# Editing a minibinder against a hemerythrin-like protein

A tyrosine on one of the target's helices offers its ring to leucines from two different helices of the starting binder. Around it lies a largely helical site, with a hydrophobic middle and charged residues along the edges. The target is a hemerythrin-like domain-containing protein from Desulfuromonadia, and its partner is a 66-residue minibinder.

Target sequence: MSIFEWDDSFALNIPDIDEQHQRLISMISDLEAAVREGTGGLIISYVLQELIRYIAIHFEDEERLMLTHGFPGLGGHRQEHDFFVSRVKHIKENFRDGDIMSKETLDFLKEWISCHIKGTDQIYAAFIKAENR

Starting binder: QDLESLAEFLKKNPKKITKRTIKFLLRFLDWLDEYGGKKGHHKGKEKKKRKELKKVLYEIYKKQFL

A model of the two together, with the target as the first chain:
Amino acid sequence: MSIFEWDDSFALNIPDIDEQHQRLISMISDLEAAVREGTGGLIISYVLQELIRYIAIHFEDEERLMLTHGFPGLGGHRQEHDFFVSRVKHIKENFRDGDIMSKETLDFLKEWISCHIKGTDQIYAAFIKAENR
Amino acid sequence: QDLESLAEFLKKNPKKITKRTIKFLLRFLDWLDEYGGKKGHHKGKEKKKRKELKKVLYEIYKKQFL
Repeated sequence: MSIFEWDDSFALNIPDIDEQHQRLISMISDLEAAVREGTGGLIISYVLQELIRYIAIHFEDEERLMLTHGFPGLGGHRQEHDFFVSRVKHIKENFRDGDIMSKETLDFLKEWISCHIKGTDQIYAAFIKAENR
Repeated sequence: QDLESLAEFLKKNPKKITKRTIKFLLRFLDWLDEYGGKKGHHKGKEKKKRKELKKVLYEIYKKQFL
């Protein structure tokens, strides 16, 4: 049984972004617990839908921050955000059973968020920190 | 799936949700209210729908866990 929760390896040390990531990770963890309890698919689907909507808005915040600081890797970073959106769309289109669709979406979300924050996000965070020196 | 369908489902199936999940949903809905206000998108329509779902959740909580 794996636990999906915040730890210091996620930290970018950008307070507003770290808060958004902490909230997101917390909500994903709570949603996973609800899935394990056998919570009905309508509840799971609704929460997932709103989480995906929040993530898209969070992407806008990150991209705005990158643009404001002139991060040269914004284009590549935006492509990773686009990949996430595209993958979620394909999962929704290819799974007719809402429970299966929700499980696939949740699994993708956990894996993608962890890799993205711990890897790709660290690059722009390092750029911004270098500016402040 | 919209919030009205979810509220209606829970009214008809109050035993299909646990105390822990009610508490989670209430925290989640409060968070959406706070975050939606900051970003200004779909605030009025969605906020009303969230308020109705909260009412349903509170009624289930009162009947089954208090």

All structures and outcomes here are computed rather than measured, so real binding may differ. A script chooses the edits, always in the binder. Each variant is built on, and compared with, the best design so far, called the template.

## Phenylalanine 9 to leucine, leucine 25 to alanine, arginine 50 to leucine

Problem: Is predicted binding lower or higher after these edits?

Solution: Lower. Binder Leu9 still meets target Leu42, and binder Ala25 still meets target Ile43, while binder position 50 only grazes target Tyr46 either way. The smaller side chains at 9 and 25 may cover this hydrophobic patch less fully, but no edit is isolated. The starting design remains the template.

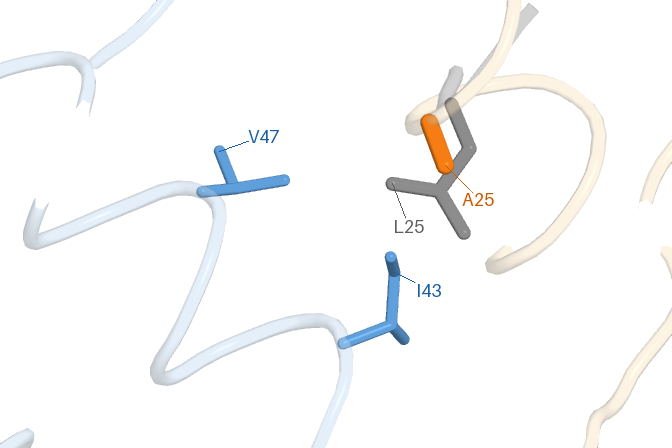
Leucine 25 to alanine, with the old side chain in gray, the new one in orange, and target Ile43 and Val47 in blue. These views use one predicted model apiece and draw its polar contacts as dashes; a bond that most other predictions lack is treated as absent in the text.

## Phenylalanine 24 to leucine, glutamate 34 to alanine

Problem: Suppose both edits were present. Would we expect a poorer binder?

Solution: Yes, a poorer one. Binder Phe24 spans target Asp30, Leu31 and Val47, whereas leucine reaches only Asp30. Binder Glu34 gives up just a faint contact with target Arg23, so the missing ring is the likelier cause. Both edits are dropped.

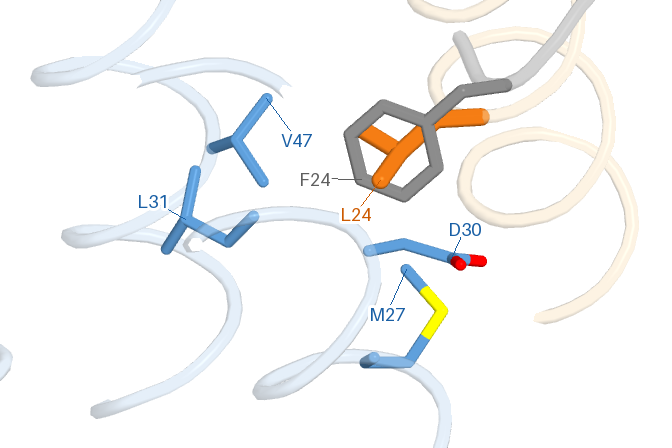
Phenylalanine 24 to leucine, beside target Met27, Asp30, Leu31 and Val47.

## Threonine 21 to aspartate

Problem: Briefly, what does this edit do to predicted binding?

Solution: It improves it. Aspartate keeps threonine's hydrogen bond to target Thr39 and its contact with target Ile43, and now also rests against Thr39. Elsewhere, binder Leu25 gains target Tyr46, and binder His41 settles against target Arg53. A small shift in how the binder sits may matter more than the new charge. Asp21 joins the template.

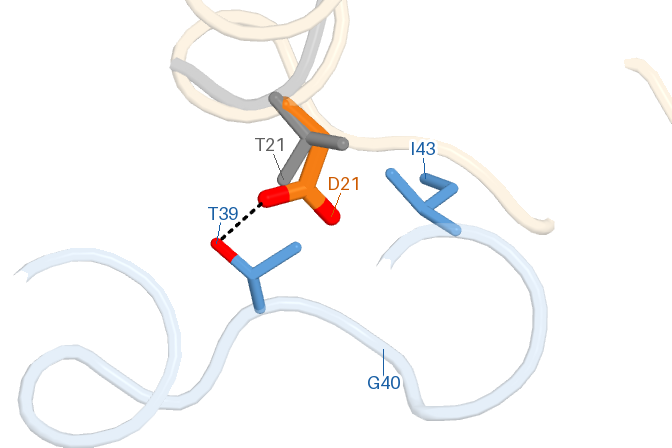
Threonine 21 to aspartate near target Thr39, Gly40 and Ile43, with the old binder overlaid on the new pose.

## Serine 5 to lysine

Problem: Does this variant represent an improvement in modelled binding?

Solution: No, it is neither better nor worse. Serine has no lasting contact, while lysine lies against target Leu42 and forms a salt bridge with target Asp97. Water competes for surface charges, which may explain why the bridge adds so little. The template is unchanged.

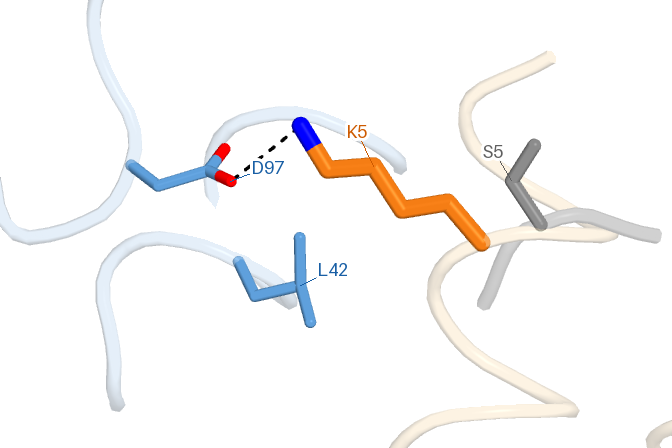
Serine 5 to lysine, with target Leu42 and Asp97.

## Leucine 3 to alanine, tryptophan 31 to isoleucine

Problem: Is computed binding lower or higher with this pair?

Solution: Higher. Binder Ala3 keeps leucine's contact with target Tyr46. Binder Ile31 holds on to target Arg23 and Met27 but gives up tryptophan's reach to Leu51 and Tyr54, and binder Leu32 now meets that tyrosine. Less bulk may let the helices fit together more comfortably, though neither edit can claim the credit alone. Both are carried forward.

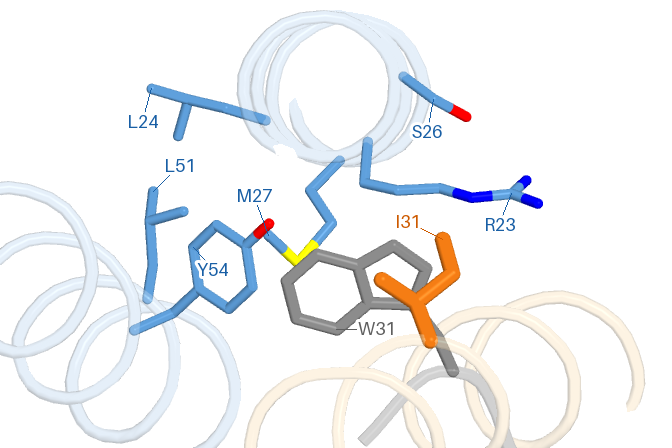
Tryptophan 31 to isoleucine, among target Arg23, Met27, Leu51 and Tyr54.

## Alanine 3 to methionine, arginine 20 to asparagine, leucine 32 to arginine

Problem: With these edits in place, would the binder be predicted to do more poorly?

Solution: Yes. Binder Met3 loses target Tyr46, and binder Asn20 loses arginine's salt bridge to target Glu37. Binder Arg32 turns leucine's contact with target Glu50 into a salt bridge, keeps target Tyr54 and adds target Met27, but that apparently cannot compensate. None of the edits is kept.

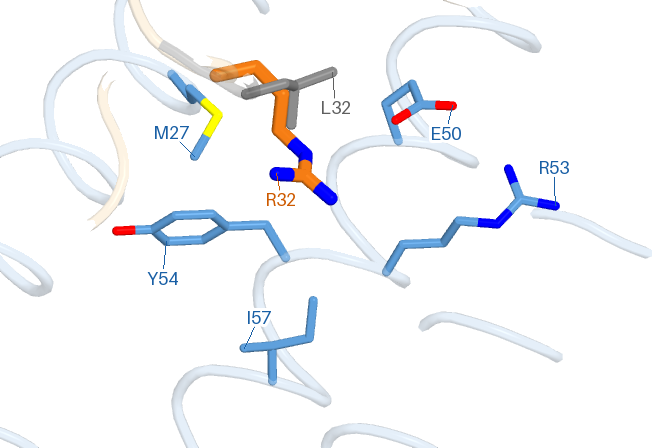
Leucine 32 to arginine, near target Met27, Glu50 and Tyr54.

## Arginine 20 to lysine, aspartate 21 to arginine, isoleucine 31 to threonine

Problem: In short, how does this set affect expected binding?

Solution: It impairs it severely. Binder Lys20 still touches target Glu37, but without the salt bridge. Binder Arg21 keeps the hydrogen bond to target Thr39 and adds one to the backbone of target Gly38, yet leaves target Ile43. Binder Thr31 meets target Arg23 and Met27 as isoleucine does, with less hydrophobic surface. Any of these changes could contribute, and the template stands.

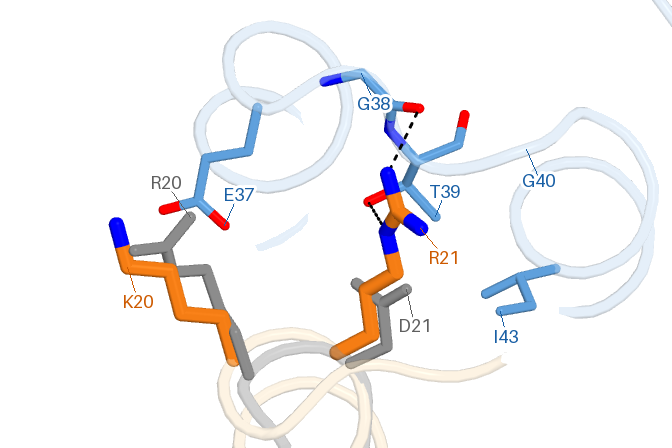
Aspartate 21 to arginine and arginine 20 to lysine, by target Glu37, Gly38, Thr39 and Ile43.

## Tyrosine 35 to asparagine, leucine 53 to methionine

Problem: Is this variant a predicted improvement?

Solution: No, it comes out about level. Binder position 35 trades target Tyr54 for Arg23, while binder Met53 keeps leucine's contact with target Tyr46. Binder Leu32 gains target Met27, and binder Glu34 gains a backbone hydrogen bond with target Arg23, perhaps offsetting the lost ring. Neither edit is adopted.

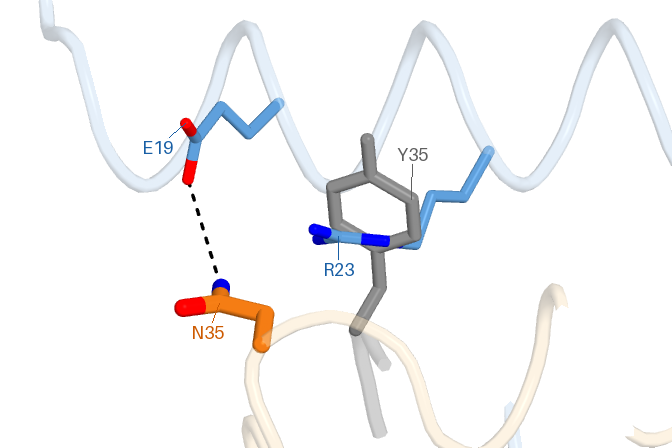
Tyrosine 35 to asparagine near target Glu19 and Arg23, with the old binder overlaid on the new pose.

## Aspartate 21 to glutamate, phenylalanine 24 to serine, glutamate 46 to glutamine

Problem: Does modelled binding end up lower or higher?

Solution: Lower. In the template, binder Phe24 covers target Asp30, Leu31, Ala34, Ile43 and Val47, while serine only skims the surface. Binder Glu21 moves its hydrogen bond from target Thr39 to the backbone of Gly40. Binder Gln46 removes a like-charge pairing with target Glu50, but also a salt bridge with target Arg53. The lost phenylalanine is again a plausible culprit, and the edits are discarded.

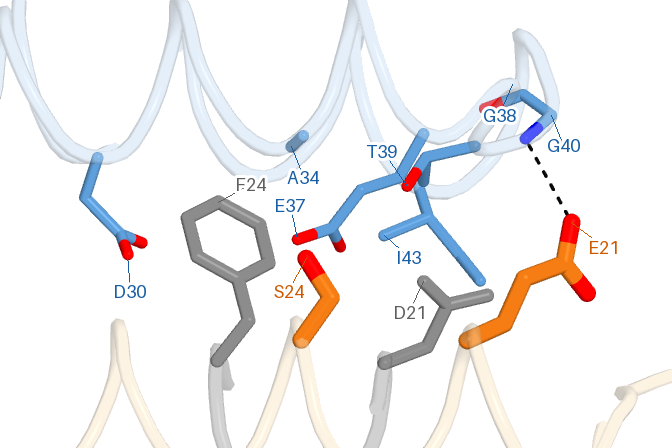
Phenylalanine 24 to serine and aspartate 21 to glutamate, with target Asp30, Ala34, Thr39, Gly40 and Ile43.

## Alanine 3 to methionine

Problem: Suppose this edit were made alone. Would the prediction be a poorer binder?

Solution: Yes, a poorer one. Alanine sits against target Tyr46, but methionine finds no stable partner. Since leucine also reaches that ring in earlier designs, the trouble may be methionine's length and flexibility rather than bulk alone. The template keeps Ala3.

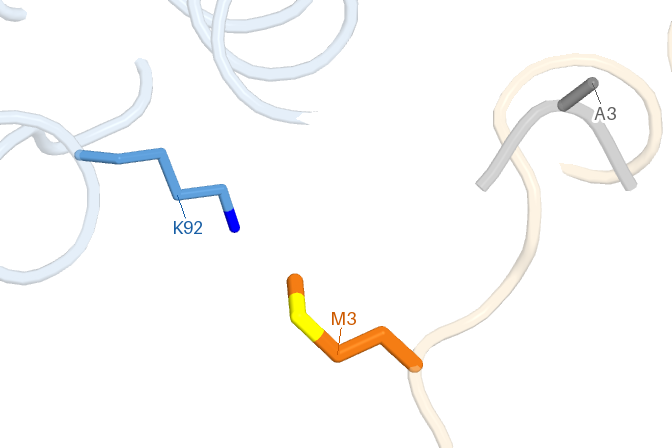
Alanine 3 to methionine with target Lys92, the old binder overlaid on the new pose.

## Serine 5 to lysine, tyrosine 35 to phenylalanine, glycine 36 to phenylalanine

Problem: Briefly, what happens to computed binding?

Solution: It improves. Where binder Tyr35 meets only target Tyr54, phenylalanine also reaches target Gln20, Ile57 and His58. Binder Phe36 lies against target Arg53 and Ile57, where glycine makes no steady contact. Binder Lys5 merely brushes target Leu42 and Asp97 and is neutral in its earlier solo test, so the gain probably comes from one or both rings burying more surface. All three edits enter the template.

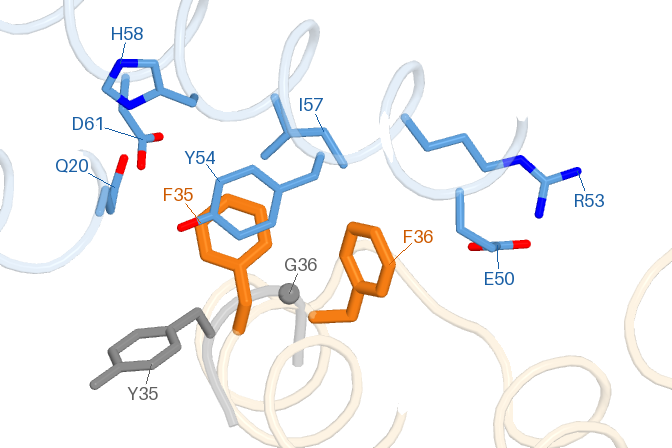
Tyrosine 35 and glycine 36 to phenylalanine, with target Gln20, Arg53, Tyr54, Ile57 and His58.

## Leucine 32 to asparagine

Problem: Does this variant improve predicted binding?

Solution: No, it is a large regression. Leucine's close contact with target Glu50 becomes a hydrogen bond, and binder Ile31 loses target Met27. Asparagine probably pays more for shedding water among hydrophobic neighbours than its hydrogen bond returns. The template retains Leu32.

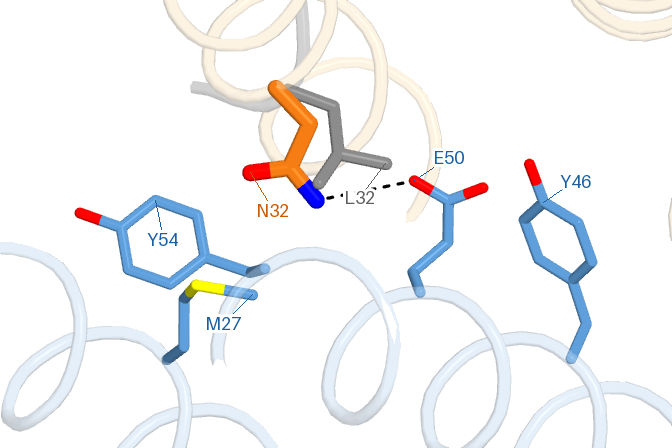
Leucine 32 to asparagine, among target Met27, Tyr46, Glu50 and Tyr54.

## Alanine 3 to glycine, arginine 27 to methionine, phenylalanine 35 to methionine

Problem: Is expected binding lower or higher after these changes?

Solution: Lower. Binder Gly3 hardly reaches target Tyr46, and binder Met27 cannot make arginine's salt bridge to target Asp30. Binder Met35 keeps all of phenylalanine's partners. The contacts therefore point toward the first two edits, and glycine may also loosen its helix, but the effects are not separated. The template stays.

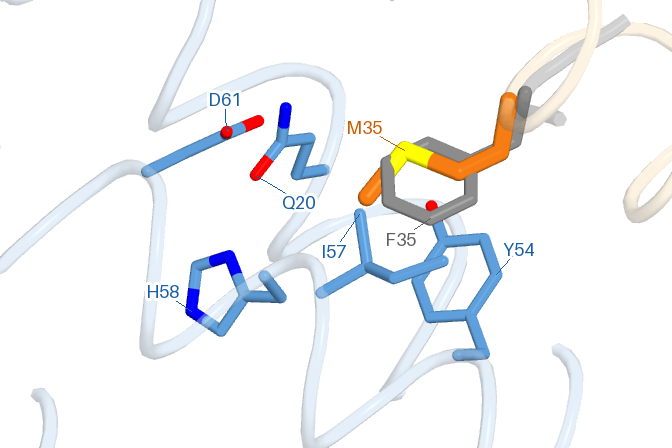
Phenylalanine 35 to methionine, with target Gln20, Tyr54, Ile57 and His58.

## Arginine 27 to lysine, leucine 29 to isoleucine, histidine 41 to arginine

Problem: If the binder carried these edits, would its modelled binding be poorer?

Solution: No, about as good as before. Binder Lys27 preserves the salt bridge to target Asp30, while binder Ile29 has a weaker contact with target Tyr46 than leucine does. Binder Arg41 stays on target Ile57 and adds a salt bridge to target Glu60. Small gains and losses may cancel, and the edits are left out.

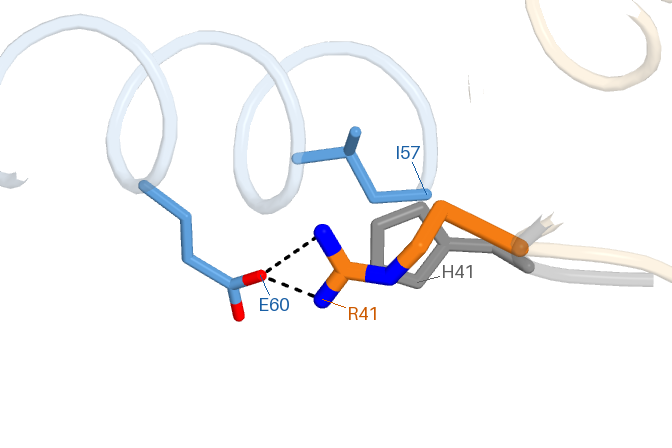
Histidine 41 to arginine, beside target Ile57 and Glu60.

## Aspartate 2 to glutamate

Problem: In brief, what is the predicted effect on binding?

Solution: Essentially none. The longer acid keeps the contact with target Tyr46, adds target Gln49 and forms a salt bridge with target Lys92. As with lysine at binder position 5, an extra charge pair at the rim seems to be worth little. The template keeps Asp2.

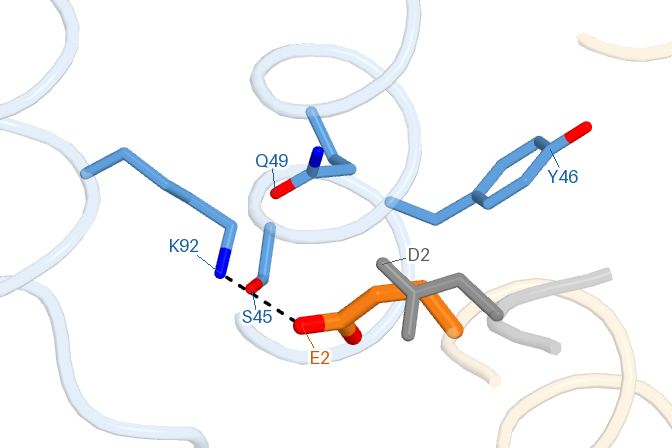
Aspartate 2 to glutamate, near target Ser45, Tyr46, Gln49 and Lys92.

## Aspartate 21 to threonine

Problem: Does restoring the original residue improve computed binding?

Solution: No, it is neither better nor worse. Threonine keeps the hydrogen bond to target Thr39, adds one to target Glu37 and touches target Ile43. Meanwhile, binder Arg20 loses part of its hold on that glutamate, and binder Leu25 loses target Tyr46. Aspartate's earlier advantage thus seems to depend on the rest of the binder. Asp21 stays.

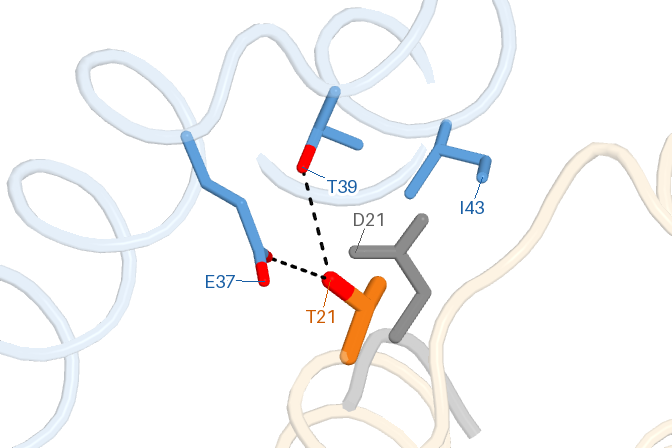
Aspartate 21 to threonine, with target Glu37, Thr39 and Ile43.

## The edits carried forward

The best design combines leucine 3 to alanine, serine 5 to lysine, threonine 21 to aspartate, tryptophan 31 to isoleucine, tyrosine 35 to phenylalanine and glycine 36 to phenylalanine. It is predicted to bind far better than the start, and its interface is modelled with confidence.

Final binder: QDAEKLAEFLKKNPKKITKRDIKFLLRFLDILDEFFGKKGHHKGKEKKKRKELKKVLYEIYKKQFL

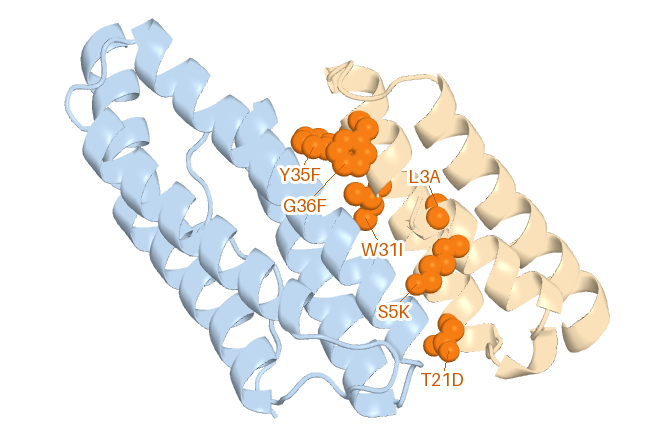
The final complex, with the target in pale blue, the binder in pale orange and the side chains that differ from the start as orange spheres.

## What this target wants

The predictions favor a hydrophobic face along the binder's second helix. Its Phe24 and Phe28 cover the area around target Met27, Leu31 and Val47, while its Phe35 and Phe36 extend the interface to target Tyr54 and Ile57. Between them sit the medium-sized aliphatic residues Ile31 and Leu32, with the clearest single-edit evidence behind the leucine. Binder Ala3, Leu6, Phe9 and Leu25 cover the neighbouring patch of target Leu42, Ile43 and Tyr46.

At the edges, the favored designs have binder Arg20 facing target Glu37, arginine or lysine at binder position 27 facing target Asp30, and a short hydrogen-bonding side chain at binder position 21 facing target Thr39.

In the binder, the predictions argue against asparagine at 32 and methionine at 3. Less directly, because those edits come in combinations, they disfavor shrinking Phe24 or lengthening residue 21. Extra salt bridges at the rim bring little expected gain, so the modelled priority is to keep the hydrophobic face intact and well fitted.